Designing an antibody Fv against a cupin type-2 domain-containing protein

The target, a cupin type-2 domain-containing protein from a Rhodospirillaceae bacterium: MTHALAHTYDVSEREMIVETRDVRVHTLLLTAGQTIPWHKHSNVDDTFLCMTGKMTIRTDSEDAEISLKPGERYTAPAGVGHFVEPATDEGTKFLLIQAVGQHDYIPLDDPA

The starting Fv, numbered sequentially along each chain: VH: QVQLVQSGAEVKKPGSSVKVSCKASGYNFTRHRIHWVRQAPGQGLEWMGWIYPSSGTTQYNEKFKGRVTITADKSTSTAYMELSSLRSEDTAVYYCARGYNSLKYWGQGTTVTVSS VL: DIQMTQSPSSLSASVGDRVTITCKASQNIYLFFAWYQQKPGKAPKSLISSASTLQSGVPSRFSGSGSGTDFTLTISSLQPEDFATYFCQQFFGRIFTFGQGTKVEIK

Modelled complex:
């Protein structure tokens, strides 16, 4: 089942592996030019595990920019705004774990 | 400080083209979308499209049916909007703006007048 | 395209009045919504993003509410500098659209 807000950004592939009331685990493929827009979640952490390529995660806490290679992971805590894109034109595939809590999606503007 | 500085006013004849520039400074140009929004005299705001300079990806308002081309030059941190086959209805102030979702930073506007 | 309809088209009010402006979307746009202020001869200024998030430097007398299809901008106590035209905007669809604007005049 496509997520209710899935059309708010384009991904090349999405596979839901686990979906319960308070846990979502899926994989996503972003190719060149595709991004996960700035957003945050009220109740869940977003954990990213890079599978292929290289990915960049920007956050609005501490102005952090995180680069992940395959096998590396990062957790954006609930309430922290974040933005995700491929680090290179080759794109990136990653596992996304959204847990534990009721999922929402709050769009955010770019940081200053 | 984030700044967007646009090229000067232009007077054009119907059927010609105009290319407006938007020079960005004070931030990483490649990391933020640039939008183009126009406003005809006494009218509201009309979104024309955006570009993401990192990838060159664009999205356009279908109203312009391929008459608009938005480009970016990463080496000069400058975005461009070219509108072709100009008509008198294209007389407007053209703004560039930076924002991913809402538009926080705006250029000063460029007046384009199309008259015979 | 997602149409945004503002009400009223214009209004006149006195300093100190509470002013409300509404905007209705033609479909559910969740929180993908912003308010702008524009003074004559100037570029628009972002006031509120994500329906209710007040932008930096914007006076606290401005507030936004709503989600889905119905959104409201409130000025709790109108000041002389609030004379302007106000625009709503959706960014849910691939094509962004603005409301037609609401002109606020000070008596």
């Amino acid at each position: 089942m496509t997520h209710a807000l899935a059309h708010t950004y384009d991904v090349s592939e999405r596979e839901m592996i686990v979906e319960t009331r308070d846990v979502r685990v899926h994989t996503l493929l972003l190719t060149a030019g595709q991004t996960i827009p700035w957003h945050k979640h009220s109740n869940v952490d977003d954990t990213f595990l890079c599978m292929t390529g290289k990915m960049t995660i920007r956050t609005d806490s501490e102005d952090a920019e995180i680069s992940l290679k395959p096998g590396e992971r990062y957790t954006a805590p609930a309430g922290v705004g974040h933005f995700v894109e491929p680090a290179t034109d080759e794109g990136t595939k990653f596992l996304l774990i959204q847990a534990v809590g009721q999922h929402d999606y709050i769009p955010l503007d770019d940081p200053a | 400080q984030v700044q967007l500085v646009q090229s000067g006013a232009e007077v054009k004849k119907p059927g010609s083209s105009v290319k407006v520039s938007c020079k960005a400074s004070g931030y990483n140009f490649t990391r933020h979308r640039i939008h183009w929004v126009r406003q005809a005299p006494g009218q509201g705001l009309e979104w024309m499209g955006w570009i993401y300079p990192s990838s060159g990806t664009t999205q356009y308002n279908e109203k312009f049916k391929g008459r608009v081309t938005i480009t970016a030059d990463k080496s000069t941190s400058t975005a461009y909007m070219e509108l072709s086959s100009l008509r008198s209805e294209d007389t407007a102030v053209y703004y560039c703006a930076r924002g991913y979702n809402s538009l926080k930073y705006w250029g000063q506007g460029t007046t384009v007048t199309v008259s015979s | 395209d997602i149409q945004m309809t503002q009400s009223p088209s214009s209004l006149s009010a006195s300093v100190g009045d509470r002013v409300t402006i509404t905007c209705k979307a033609s479909q559910n746009i969740y929180l993908f919504f912003a308010w702008y202020q524009q003074k004559p001869g100037k570029a628009p200024k972002s006031l509120i993003s994500s329906a209710s998030t007040l932008q930096s430097g914007v006076p606290s007398r401005f507030s936004g509410s709503g989600s889905g299809t119905d959104f409201t901008l409130t000025i709790s106590s109108l000041q002389p500098e609030d004379f302007a035209t106000y625009f709503c905007q959706q960014f849910f669809g691939r094509i962004f659209t603005f409301g037609q604007g609401t002109k606020v005049e000070i008596k």

Every structure here, and every gain, loss or tie in binding, is computed rather than measured.

1. Problem: Is heavy-chain p.Ser102Val, in CDR-H3, predicted to strengthen or weaken binding? Solution: Neither; predicted binding stays about the same. The starting design cannot be placed reliably on the target. In the mutant, valine rests against target Asp109 and hydrogen-bonds to it through the backbone, but this brings no clear gain, so serine stays.

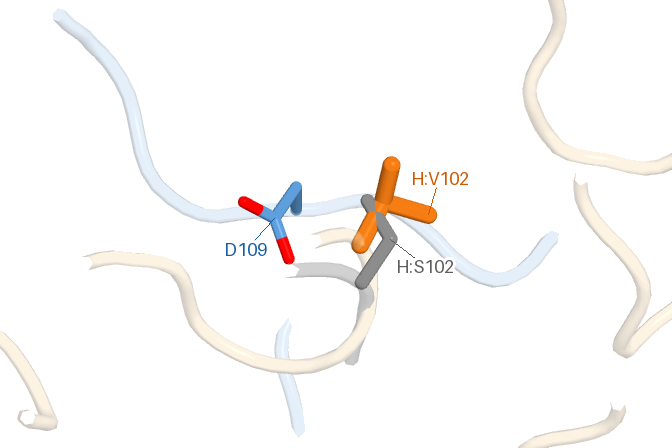
Heavy-chain p.Ser102Val near target Asp109, with the old side chain gray, the new one orange and target residues blue. Only one of the repeated predictions is pictured each time, with dashes for its possible hydrogen bonds; the text counts only contacts that most of the models share.

2. Problem: If heavy-chain p.Gly99Leu goes into CDR-H3, is the modelled complex more or less stable? Solution: Less stable. Neither version has a dependable placement, so contacts cannot explain this. The loop may need glycine's small size or flexibility.

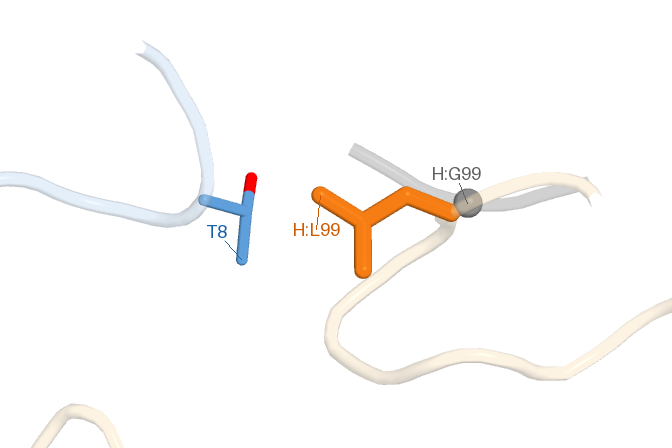
Heavy-chain p.Gly99Leu with target Thr8, the old binder laid onto the new pose.

3. Problem: Heavy-chain p.Asn101Glu, in CDR-H3: keep or toss? Solution: Toss; predicted binding worsens. Glutamate is longer, negatively charged and unable to donate asparagine's side-chain hydrogen bonds. With the docking uncertain before and after, any of these could be responsible.

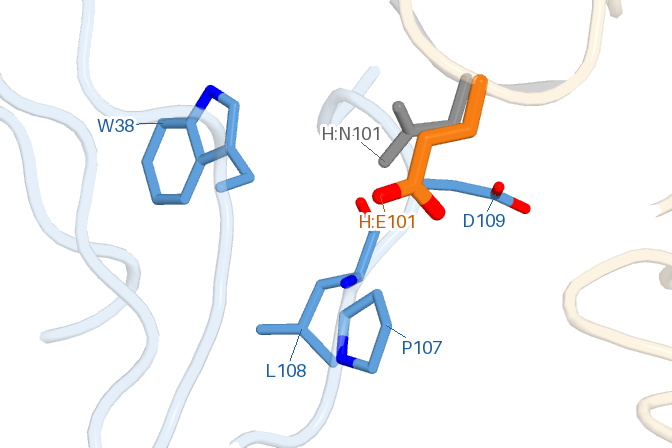
Heavy-chain p.Asn101Glu with target Trp38, Pro107, Leu108 and Asp109.

4. Problem: Is light-chain p.Leu31Asn, in CDR-L1, expected to strengthen or weaken binding? Solution: It is expected to weaken it. Trading leucine for a polar amide may remove useful hydrophobic surface, though neither model is settled enough to show this.

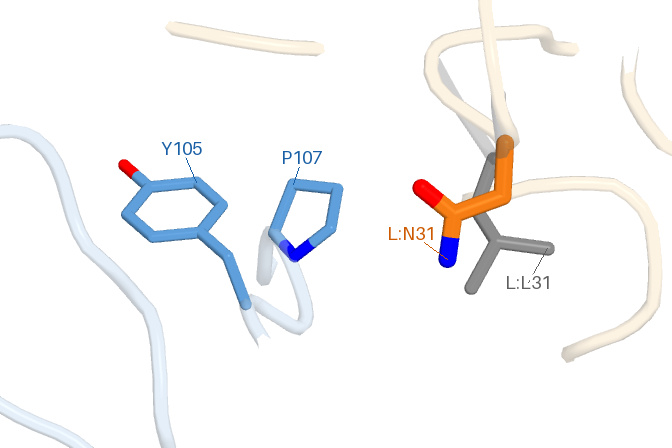
Light-chain p.Leu31Asn with target Tyr105 and Pro107.

5. Problem: With heavy-chain p.Asn101Gly in CDR-H3, is the predicted complex more or less stable? Solution: Less stable. Again there are no trustworthy contacts to compare. Since removing the side chain hurts, as lengthening and charging it does, asparagine itself probably contributes something.

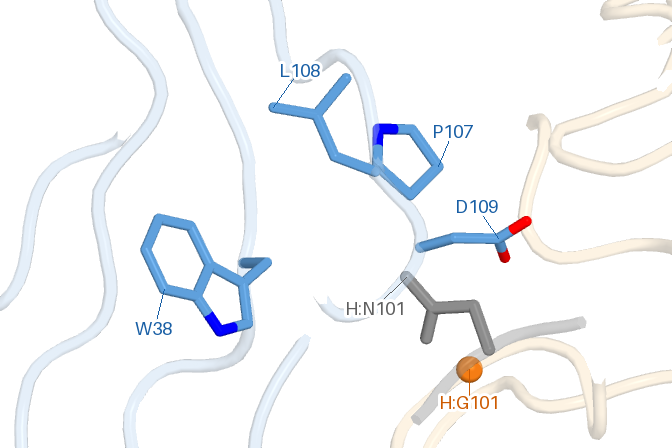
Heavy-chain p.Asn101Gly with target Trp38, Pro107, Leu108 and Asp109.

6. Problem: Heavy-chain p.Tyr100Arg, in CDR-H3: keep or toss? Solution: Toss; computed binding worsens. A flat aromatic ring gives way to a flexible, positively charged chain. The ring may matter, but the binder's position remains too uncertain to say why.

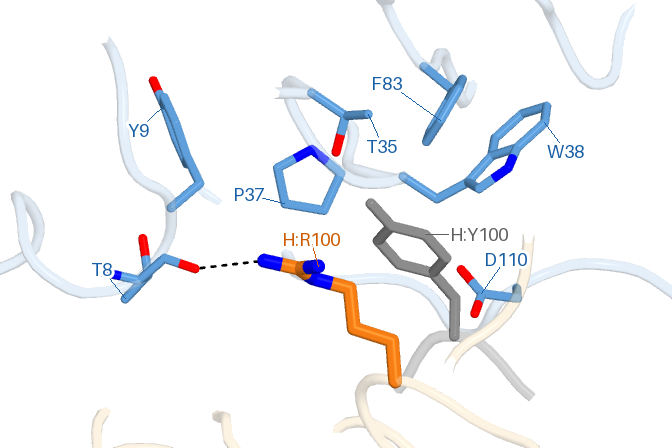
Heavy-chain p.Tyr100Arg with target residues including Thr35, Pro37, Phe83 and Asp110.

7. Problem: Is light-chain p.Phe32His, in CDR-L1, predicted to strengthen or weaken binding? Solution: It is predicted to strengthen it. The binder now takes up a well-defined position, with histidine against target Tyr105 and Pro107. Its smaller, more polar ring may fit this loop better than phenylalanine does. This mutant becomes the best design so far.

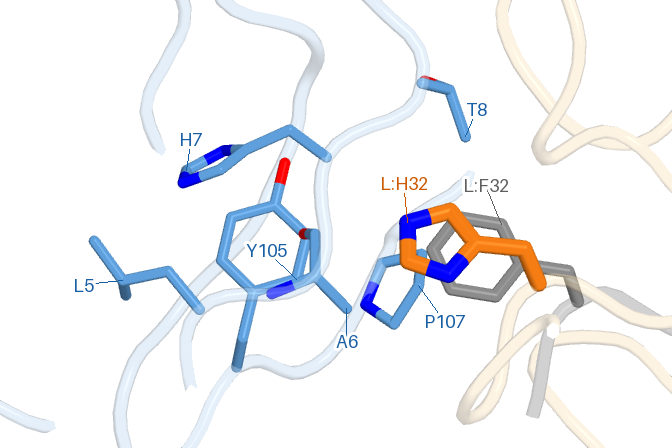
Light-chain p.Phe32His with target residues including Tyr105 and Pro107.

8. Problem: If heavy-chain p.Tyr100Lys is added in CDR-H3, is the modelled complex more or less stable? Solution: Much less stable. In the best design so far, tyrosine lies against target Pro37 and Phe83, hydrogen-bonds to target Thr35, and bonds through its backbone to target Asp110. With lysine, the docking becomes unreliable. Like arginine, it probably suits this largely nonpolar patch poorly.

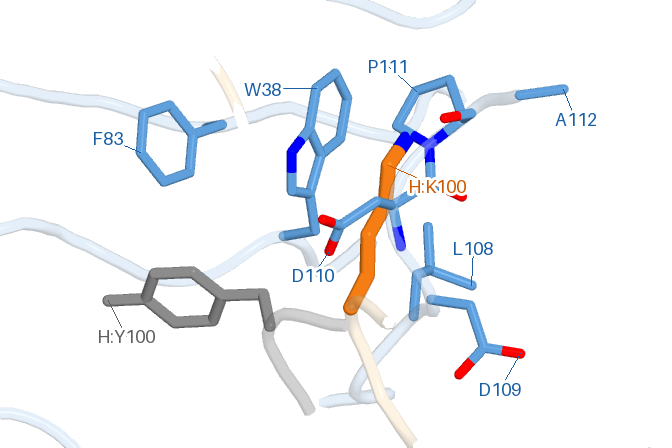
Heavy-chain p.Tyr100Lys laid onto the earlier design's pose, with target residues including Trp38, Phe83 and Asp110.

9. Problem: Heavy-chain p.Ser54Lys, in CDR-H2: keep or toss? Solution: Keep; predicted binding improves. Serine makes no consistent contact, whereas lysine reaches target Glu85, lies along it and forms a salt bridge. Heavy-chain Arg31 also gains a backbone hydrogen bond to target Arg58. The new charge pair is the likely benefit, and lysine joins light-chain His32 in the best design so far.

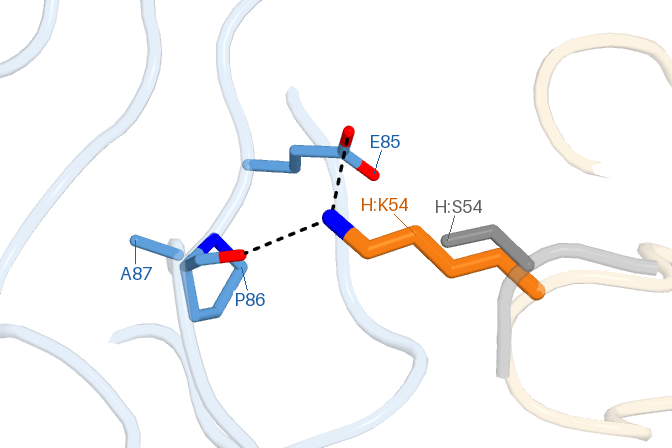
Heavy-chain p.Ser54Lys with target Glu85, Pro86 and Ala87.

10. Problem: Is heavy-chain p.Ser102Leu, in CDR-H3, expected to strengthen or weaken binding? Solution: It is expected to weaken it greatly. Serine hydrogen-bonds to target Asp109 through both side chain and backbone. Leucine retains only the backbone bond and sets a bulky hydrocarbon against the acid, while light-chain Phe92 loses touch with target Thr8. Valine is tolerated in the starting design, so leucine's size or the now-settled interface may account for the difference.

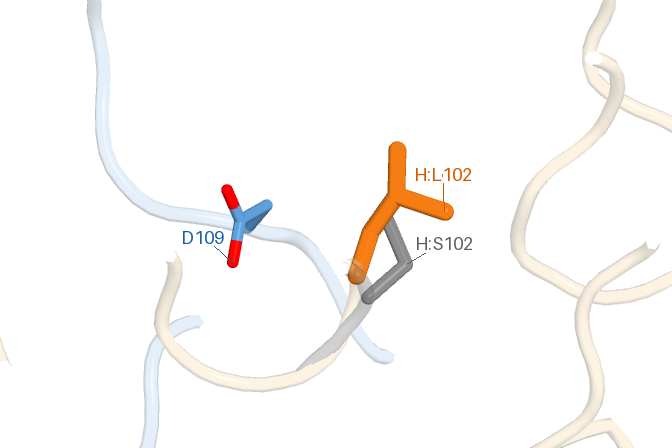
Heavy-chain p.Ser102Leu with target Asp109.

11. Problem: With light-chain p.Ser50Phe in CDR-L2, is the predicted complex more or less stable? Solution: Far less stable. Serine hydrogen-bonds to the backbone of target Pro107. Phenylalanine has no hydroxyl to do so and may crowd the site, and the mutant has no reliable placement.

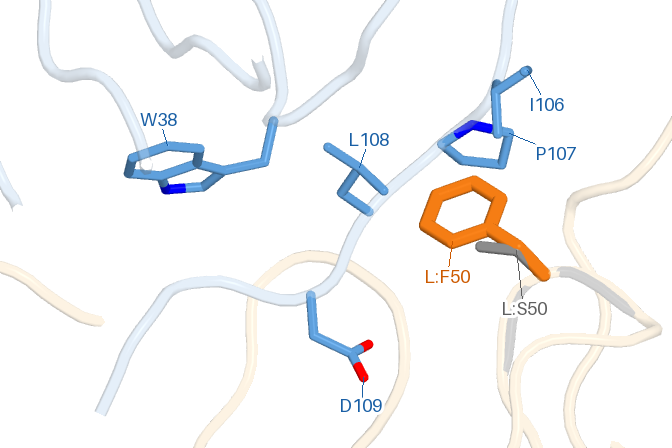
Light-chain p.Ser50Phe laid onto the earlier design's pose, with target Trp38 and Ile106 through Asp109.

12. Problem: Heavy-chain p.Arg98Phe, in CDR-H3: keep or toss? Solution: Toss; computed binding worsens sharply. Arginine hydrogen-bonds to the backbone of target Pro111, and with phenylalanine the docking turns uncertain. A long hydrogen-bond donor plausibly helps hold the target's acidic tail.

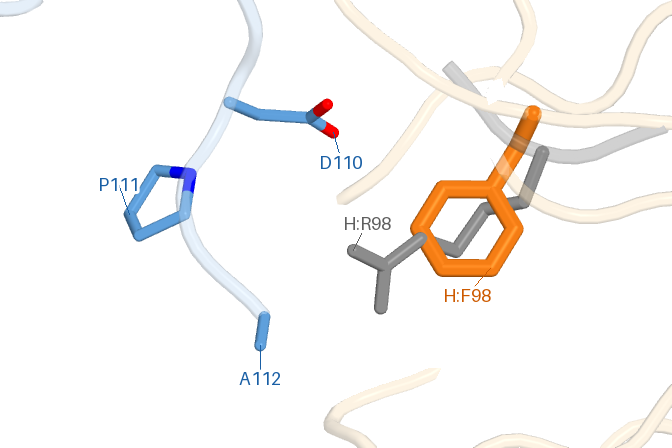
Heavy-chain p.Arg98Phe laid onto the earlier design's pose, with target Asp110, Pro111 and Ala112.

13. Problem: Is heavy-chain p.Arg31Tyr, in CDR-H1, predicted to strengthen or weaken binding? Solution: Neither; predicted binding hardly changes. Arginine forms a salt bridge with target Glu65 and a backbone hydrogen bond to target Arg58, but also presses against that like charge. Tyrosine simply leans on target Arg58, and light-chain Ser49 loses its hydrogen bond to target Asp109. Relieved repulsion may offset the lost bonds. Arginine stays.

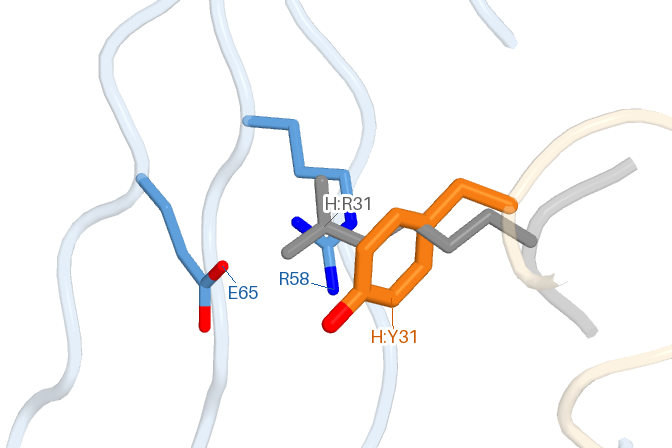
Heavy-chain p.Arg31Tyr with target Arg58 and Glu65.

14. Problem: If heavy-chain p.Tyr100Phe goes into CDR-H3, is the modelled complex more or less stable? Solution: More stable. The hydrogen bond to target Thr35 goes, as do contacts with target Pro37 and Trp38. The ring now sits against target Thr35, Phe83 and Asp110, and the backbone bond to Asp110 survives. Heavy-chain Val2 and Tyr52 gain contact with target Ala112 and Thr35 respectively, and light-chain Gln55 bonds to target Asp109, while heavy-chain Ser102 loses its backbone bond there. The ring appears to be what counts, and dropping the hydroxyl may let the interface settle. The mutation is carried forward.

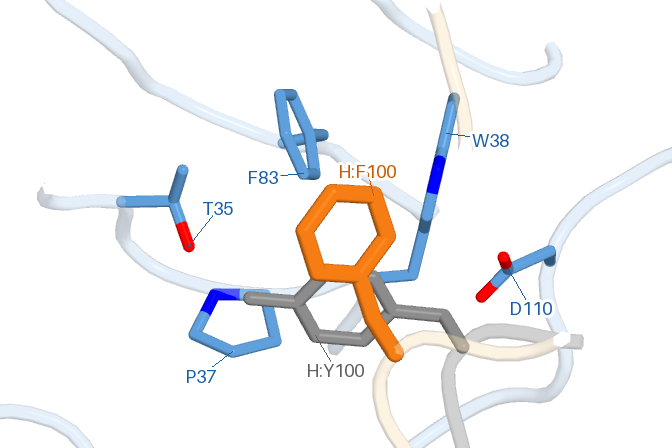
Heavy-chain p.Tyr100Phe with target Thr35, Pro37, Trp38, Phe83 and Asp110.

15. Problem: Light-chain p.Gln55Lys, in CDR-L2: keep or toss? Solution: Either; predicted binding is essentially unaffected. A salt bridge replaces glutamine's hydrogen bond to target Asp109, but light-chain Ser49 loses its bond to that residue and light-chain Ser50 no longer rests against target Pro107. These changes may cancel. Glutamine is retained.

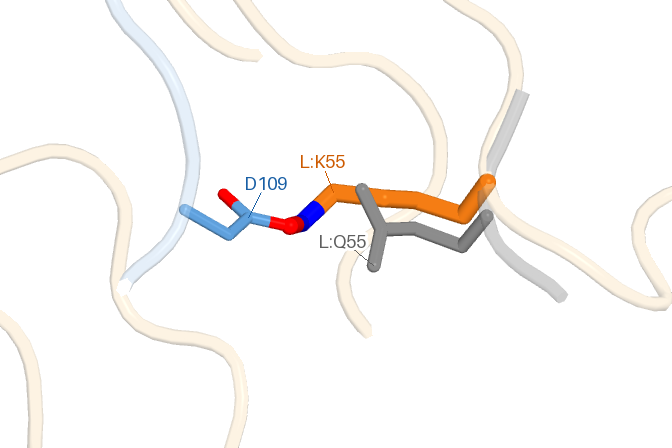
Light-chain p.Gln55Lys with target Asp109.

16. Problem: Is heavy-chain p.Asn101Thr, in CDR-H3, expected to strengthen or weaken binding? Solution: It is expected to weaken it severely. Asparagine hydrogen-bonds to the backbones of target Trp38 and Leu108, bridging two stretches of the target. Threonine, branched and shorter in reach, probably cannot span them, and the mutant has no dependable position.

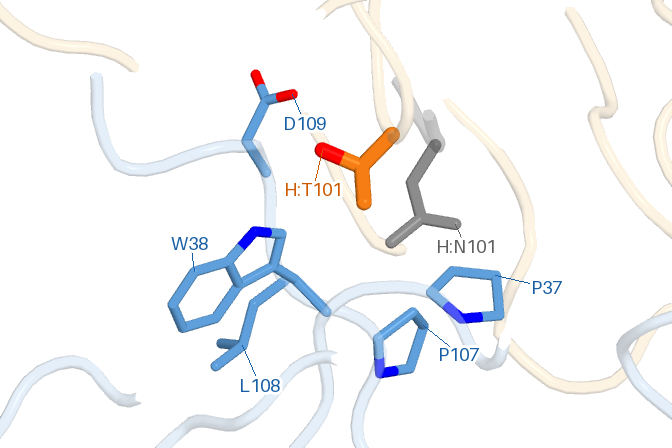
Heavy-chain p.Asn101Thr with target Pro37, Trp38, Pro107, Leu108 and Asp109.

17. Problem: With heavy-chain p.Lys104Arg in CDR-H3, is the predicted complex more or less stable? Solution: About equally stable. Both positive side chains only graze target Asp109, so the swap probably has little to act on. Lysine stays.

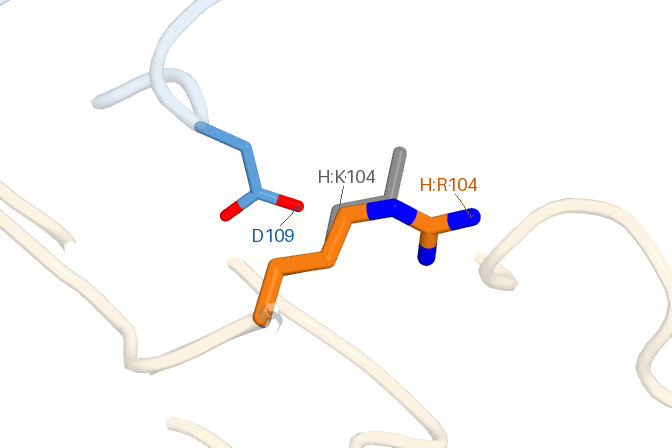
Heavy-chain p.Lys104Arg with target Asp109.

18. Problem: Heavy-chain p.Asn101His, in CDR-H3: keep or toss? Solution: Toss; computed binding worsens. Histidine retains the bond to target Leu108's backbone and touches target Pro37 and Pro107, but misses the bond to target Trp38. Heavy-chain Ser102 regains its backbone bond to target Asp109, yet heavy-chain Val2, Lys54 and Phe100 lose their links to target Ala112, Pro86 and Thr35 respectively. Asparagine's two-way bridge seems hard to imitate.

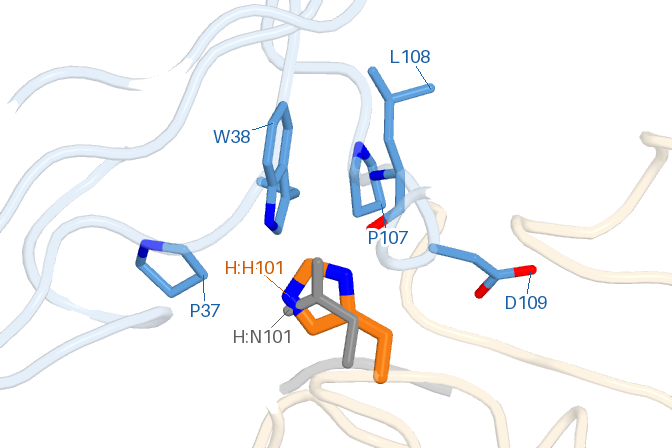
Heavy-chain p.Asn101His with target Pro37, Trp38, Pro107, Leu108 and Asp109.

The best design overall is mutant 14, which combines light-chain p.Phe32His with heavy-chain p.Ser54Lys/p.Tyr100Phe. It has a confidently modelled interface and is predicted to bind far better than the starting design.

Its sequence: VH: QVQLVQSGAEVKKPGSSVKVSCKASGYNFTRHRIHWVRQAPGQGLEWMGWIYPKSGTTQYNEKFKGRVTITADKSTSTAYMELSSLRSEDTAVYYCARGFNSLKYWGQGTTVTVSS VL: DIQMTQSPSSLSASVGDRVTITCKASQNIYLHFAWYQQKPGKAPKSLISSASTLQSGVPSRFSGSGSGTDFTLTISSLQPEDFATYFCQQFFGRIFTFGQGTKVEIK

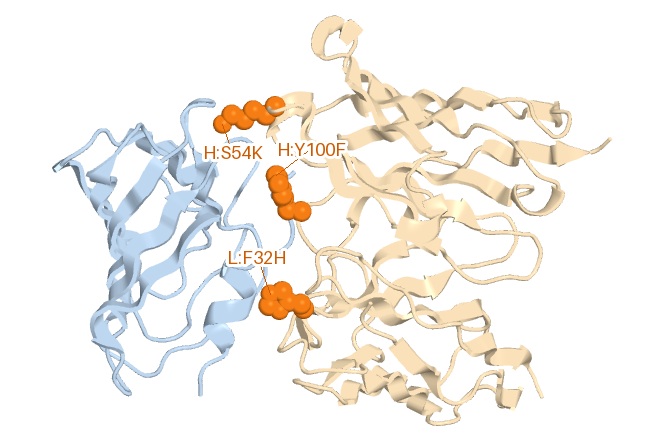
The final complex, with the target pale blue, the binder pale orange and the side chains that differ from the start as orange spheres.

The predictions favor a binder that grips the target's C-terminal stretch, from Tyr105 to Ala112, together with the nearby surface around Thr35, Phe83 and Glu85. Polar groups on the target call for well-placed hydrogen-bond partners: asparagine at heavy-chain 101 for the Trp38 and Leu108 backbones, arginine at heavy-chain 98 for the Pro111 backbone, and small serines at heavy-chain 102 and light-chain 50 for Asp109 and the Pro107 backbone. Close nonpolar contact comes from phenylalanine at heavy-chain 100, against target Thr35 and Phe83, and from light-chain Leu31 and His32 around target Pro107. Lysine at heavy-chain 54 supplies a positive partner for target Glu85.

Heavy-chain 31 and 104 and light-chain 55 tolerate the swaps tried, without predicted gain. The models argue against positive charge at heavy-chain 100, bulky hydrophobic residues at heavy-chain 98, 99 and 102 or light-chain 50, asparagine at light-chain 31, and every replacement tested for heavy-chain Asn101.